# Fitting an antibody to Endonuclease I

An arginine on a helix of Endonuclease I sits at the centre of this binding site, offering both a positive charge to pair with and a long side chain to lie against. The binder is an antibody Fv with a heavy chain (HC) and a light chain (LC). All structures and binding outcomes here are computed, not measured.

Target: MTSRQQSRQATKKKRLQPQPTSKYKSKFEAAFADSLHKKKIKFTYETISIDYTISYSYRPDFILNDFYCETKGYFSSEDRRKHLVIKKTRPELDIRFCFQNSKTKLTKAKNSISYAKWCERHGFLYCDKFIPTEWYA

Starting binder: VH: QVQLVQSGAEVKKPGASVKVSCKAFGYTFTNYPMHWVRQAPGQGLEWVGWIRPKSGETNYAQKFQGRVTMTRDTSISTAYMELSRLRSDDTAVYYCARESPLSRTELYNIYWGQGTMVTVSS VL: DIQMTQSPSSVSASVGDRVTIACRASQSIENELNWYQQRPGKAPQLLIYAAIFLASGVPSRFSGSGSGTDFTLTINSLQPEDFATYYCQQDVTSPWTFGGGTKLEIK

Numbering runs sequentially along each chain, and residues without an HC or LC label belong to the target. The central arginine is Arg121. Each variant is built on the current lead, the best design so far.

## 1. LC Ile29 and Asp91

The edits are LC isoleucine 29 to valine and LC aspartate 91 to tyrosine. The isoleucine has no lasting target contact, while the aspartate, in CDR-L3, forms a salt bridge with Arg121. Due to these edits, the predicted interaction is reinforced, and both carry forward.

The tyrosine loses the salt bridge but keeps the packing and backbone hydrogen bond with Arg121. The contacts don't explain the gain, and neither edit can be credited alone.

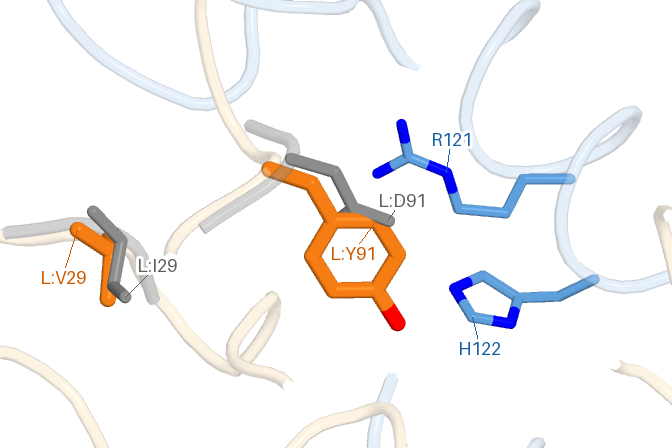
LC Asp91 to tyrosine and LC Ile29 to valine near Arg121 and His122, with old side chains gray, new ones orange and target residues blue. In every panel, a dashed line is a polar contact in that particular model; a bond that most other predictions lack is treated as absent in the text.

## 2. HC Tyr108

HC tyrosine 108 to phenylalanine removes the hydroxyl from a CDR-H3 ring resting against Arg121. Compared with the current lead, this variant shows a gain in predicted affinity and takes its place.

The ring now also meets His122. HC Ser100 settles against Arg121 and HC Pro101 against His122 and Gly123, while HC Leu102 loses contacts. The benefit may come from this reseating of the loop.

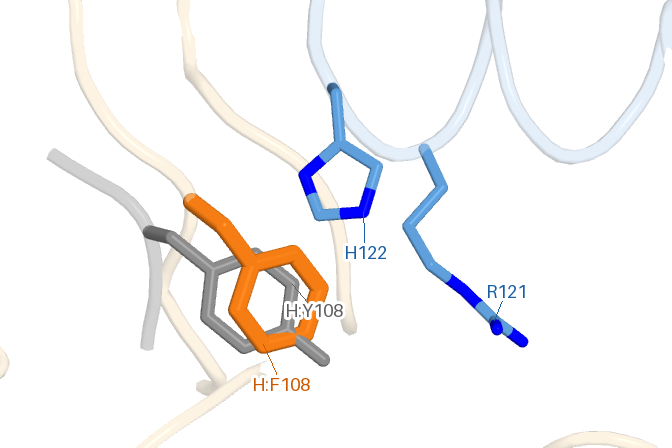
HC Tyr108 to phenylalanine, with Arg121 and His122.

## 3. HC Ser100 and Pro101

HC serine 100 to glycine and HC proline 101 to threonine alter those new contacts along Arg121 to Gly123. The pair leaves predicted affinity about as is, and the lead stands.

The glycine only brushes Arg121, while the threonine adds a backbone hydrogen bond to it. Loss and gain may cancel.

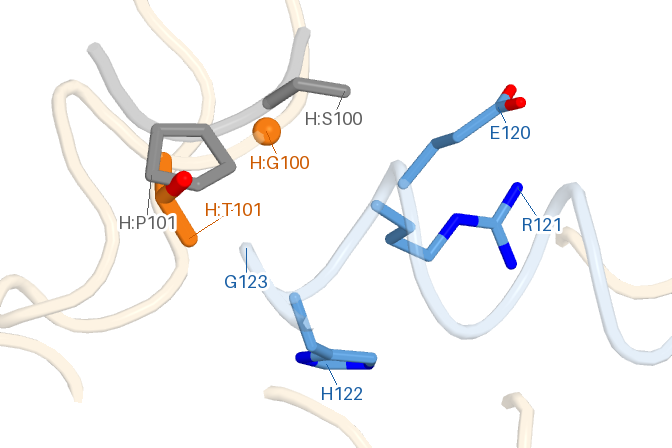
HC Ser100 to glycine and HC Pro101 to threonine, with Glu120 through Gly123.

## 4. LC Ser28 and Glu30

In CDR-L1, the edits are LC serine 28 to threonine and LC glutamate 30 to tyrosine. The serine grazes Thr107; the glutamate lies against it and pairs with Arg80. With these edits, the modelled interaction is badly undermined, and both are dropped.

No reliable binding arrangement emerges. Replacing Arg80's charge partner with a bulky neutral ring is a plausible cause.

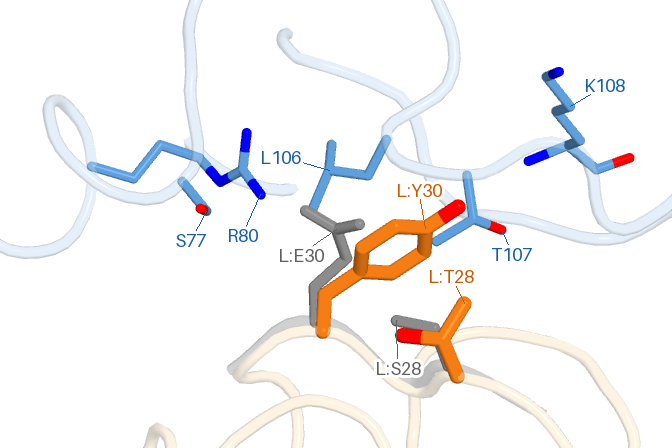
LC Ser28 to threonine and LC Glu30 to tyrosine, overlaid on the earlier pose near Arg80 and Thr107.

## 5. HC Ser100 and Phe108

HC serine 100 to glycine now comes with HC phenylalanine 108 to tyrosine. Both old residues lean on Arg121, and the ring also on His122. Against the current lead, the variant gains predicted affinity, and both edits stay.

The tyrosine keeps the ring's contacts, the glycine skims Arg121, and HC Arg52 gains a salt bridge with Glu120. Since phenylalanine ranks higher when the serine is present, the preferred ring may depend on the loop's flexibility.

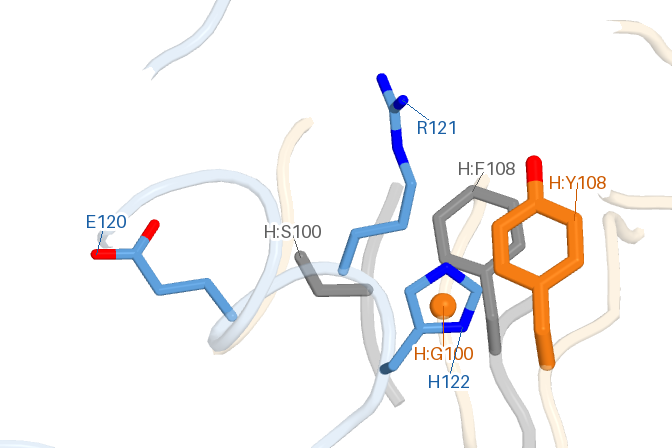
HC Ser100 to glycine and HC Phe108 to tyrosine, with Glu120, Arg121 and His122.

## 6. LC Tyr91 and Pro95

Next come LC tyrosine 91 to aspartate and LC proline 95 to leucine. The tyrosine lies against Arg121, and the proline has no regular target partner. The combination improves predicted affinity and becomes the current lead.

The aspartate restores its salt bridge, the leucine grazes Asn111, and LC Glu32 picks up Arg80. Better charge pairing may help, but variant 1 improves while losing this aspartate, so the leucine could matter as much or more.

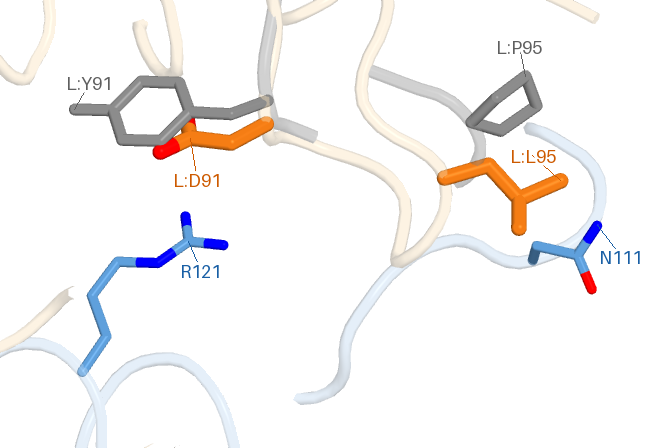
LC Tyr91 to aspartate and LC Pro95 to leucine, with Asn111 and Arg121.

## 7. LC Glu32 and Ser94

The edits are LC glutamate 32 to valine and LC serine 94 to tyrosine. The glutamate bridges Arg80 and Arg121 and touches Leu106; the serine's backbone bonds to that of Asn111. Due to this pair, the predicted interaction is severely undermined, and the lead is unchanged.

The complex is too uncertain to read. Valine cannot balance the arginines' charge, a likely problem, though the tyrosine may also crowd its surroundings.

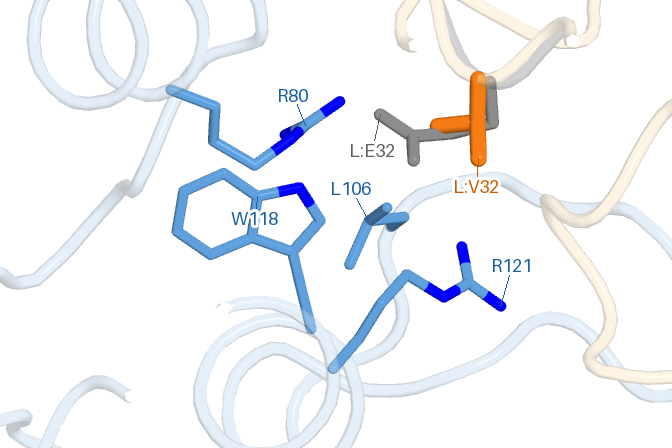
LC Glu32 to valine, overlaid on the earlier pose near Arg80 and Arg121.

## 8. HC Leu107 and LC Glu32

HC leucine 107 to glutamate changes a residue nestled against Lys87 and Lys88, while LC glutamate 32 to alanine shortens the partner of Arg80 and Arg121. Compared with the current lead, the variant shows a large loss of predicted affinity and is set aside.

Again there is no dependable pose. Variants 7 and 8 together suggest that LC Glu32 matters, although neither isolates it.

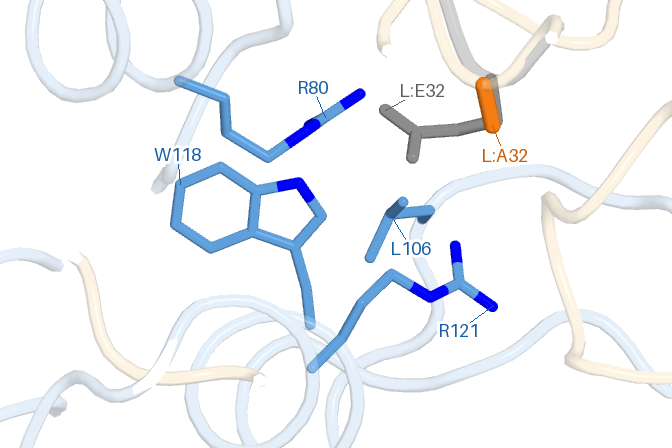
LC Glu32 to alanine, overlaid on the earlier pose near Arg80 and Arg121.

## 9. HC Asn109 and LC Ser94

HC asparagine 109 to glutamate accompanies LC serine 94 to threonine. The asparagine makes no consistent target contact, and the serine bonds to Asn111. These edits leave expected affinity about the same, and neither is kept.

The threonine preserves the bond, probably because it runs between backbones and the side chains are similar.

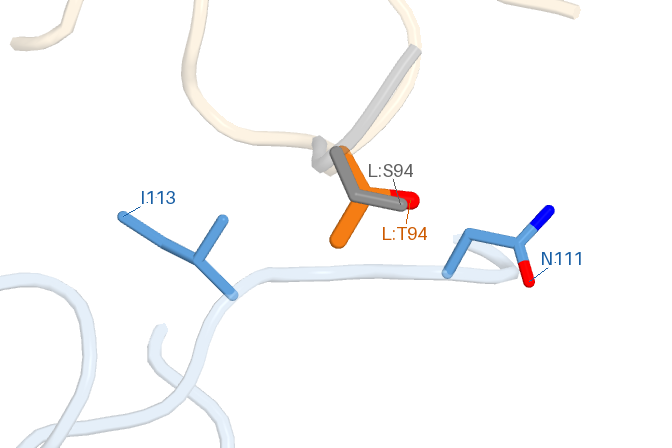
LC Ser94 to threonine, with Asn111 and Ile113.

## 10. HC Pro101

HC proline 101 to leucine replaces a residue that now only brushes Arg121, His122 and Gly123. Due to this edit, the computed interaction is undermined, so the proline stays.

The leucine makes only glancing contact with Glu120 and Arg121. It may give up proline's rigidity with little in return, whereas the threonine of variant 3 adds a hydrogen bond.

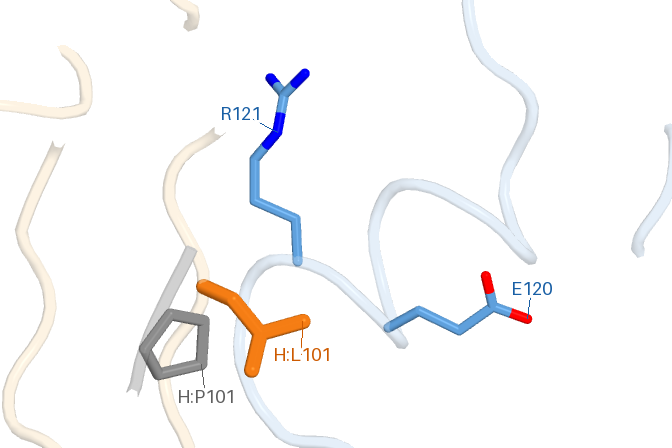
HC Pro101 to leucine near Glu120 and Arg121, with the old binder overlaid on the new pose.

## 11. LC Ala50 and Val92

The edits are LC alanine 50 to isoleucine and LC valine 92 to tryptophan. The alanine, in CDR-L2, grazes Arg81 and Leu84; the valine fits against Leu106 and Thr107 and shares a backbone hydrogen bond with Ile113. Relative to the current lead, predicted affinity falls sharply, and both edits are discarded.

The binder cannot be placed with confidence. Both side chains grow, so crowding at either position could be responsible.

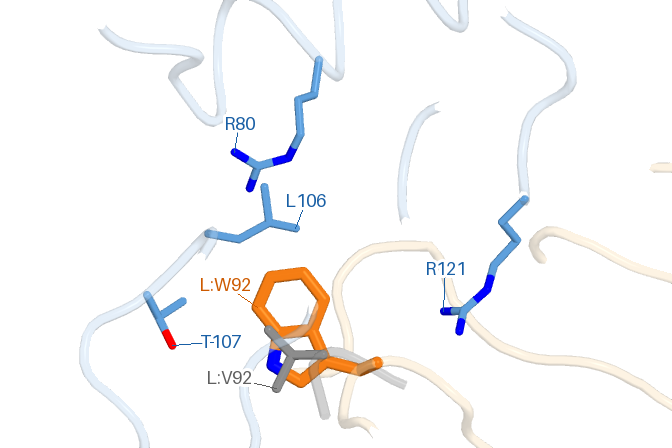
LC Val92 to tryptophan, with Arg80, Leu106, Thr107 and Arg121.

## 12. HC Glu99 and Thr105

In CDR-H3, HC glutamate 99 to arginine joins HC threonine 105 to tyrosine. The glutamate pairs with Arg121, and the threonine just reaches Pro91. The edits greatly weaken predicted affinity and are not kept.

The new arginine presses against Arg121, while the tyrosine skims Lys87. Turning attraction into repulsion is the likelier cause.

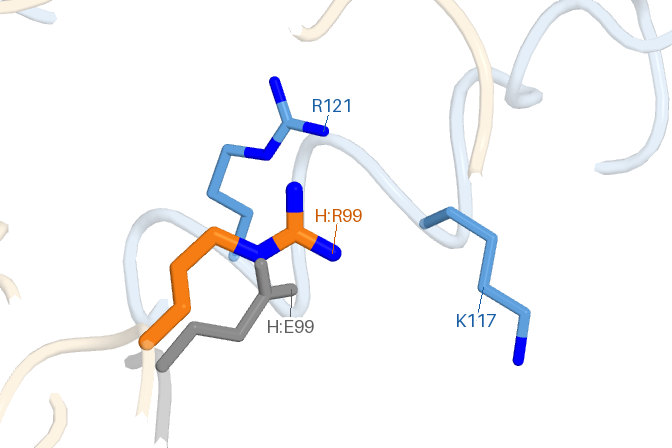
HC Glu99 to arginine, with Lys117 and Arg121.

## 13. HC Thr105 and LC Phe53

Here the edits are HC threonine 105 to serine and LC phenylalanine 53 to leucine. The threonine grazes Pro91, and the CDR-L2 ring covers Arg81, Leu84 and Val85. With both in place, the modelled interaction is essentially undisturbed, and the lead holds.

The serine stays peripheral, and the leucine retains only Leu84. A smaller hydrophobic contact seems sufficient here.

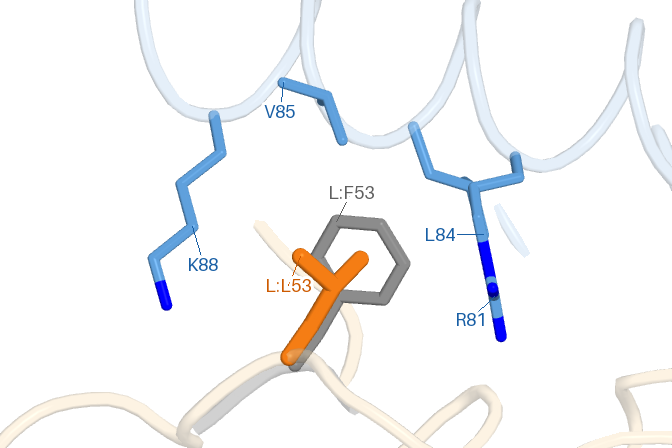
LC Phe53 to leucine, with Arg81, Leu84, Val85 and Lys88.

## 14. HC Arg52 and LC Asn31

HC arginine 52 to aspartate comes with LC asparagine 31 to glycine. The arginine, in CDR-H2, pairs with Glu120 but sits near the positive Lys117; the asparagine hydrogen-bonds to Ser77 and Arg81. Compared with the current lead, the variant shows little change in predicted affinity and is not adopted.

Neither new residue holds a target contact, while LC Glu32 gains a hydrogen bond to Trp118. The lost contacts appear dispensable or offset.

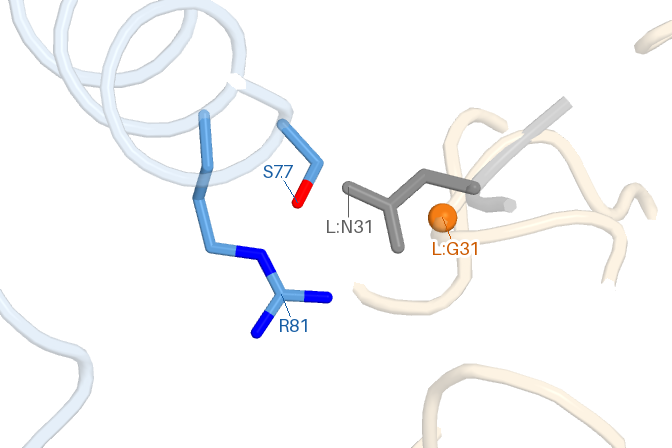
LC Asn31 to glycine, with Ser77 and Arg81.

## 15. HC Arg52

HC arginine 52 to glutamine removes the positive charge beside Glu120 and Lys117. The edit leaves predicted affinity roughly as is, so the arginine remains.

The glutamine finds no stable target partner. Losing an attraction and a repulsion together may even out.

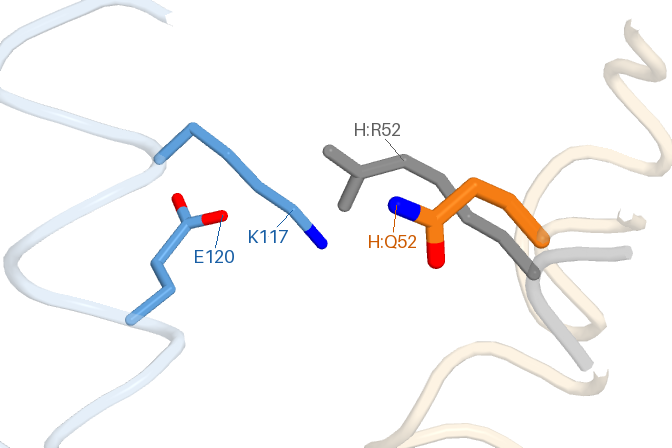
HC Arg52 to glutamine, with Lys117 and Glu120.

## What this target wants

The best design is variant 6, predicted to bind far better than the start, with a confidently modelled interface. Its net edits are HC serine 100 to glycine, LC isoleucine 29 to valine and LC proline 95 to leucine. None is tested alone or makes much target contact, so they may act through loop shape.

Best design: VH: QVQLVQSGAEVKKPGASVKVSCKAFGYTFTNYPMHWVRQAPGQGLEWVGWIRPKSGETNYAQKFQGRVTMTRDTSISTAYMELSRLRSDDTAVYYCAREGPLSRTELYNIYWGQGTMVTVSS VL: DIQMTQSPSSVSASVGDRVTIACRASQSVENELNWYQQRPGKAPQLLIYAAIFLASGVPSRFSGSGSGTDFTLTINSLQPEDFATYYCQQDVTSLWTFGGGTKLEIK

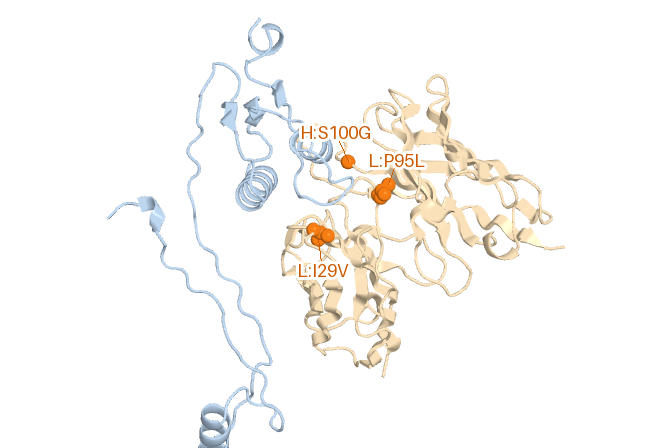
The whole complex, with the target pale blue, the binder pale orange and side chains that differ from the start as orange spheres.

The predictions favor acidic side chains facing Arg121 and Arg80: HC Glu99, LC Glu30, LC Glu32 and, less certainly, LC Asp91. Around them, they favor an aromatic ring at HC 108, proline over leucine at HC 101, and modest hydrophobic residues such as LC Val92 and HC Leu107. Serine or threonine suits LC 94, while HC 52, LC 31 and LC 53 tolerate the replacements tried.

Much of this evidence comes from paired edits, but the predictions point away from stripping or reversing the glutamates' charge, and from adding bulk at LC 50, 92 and 94.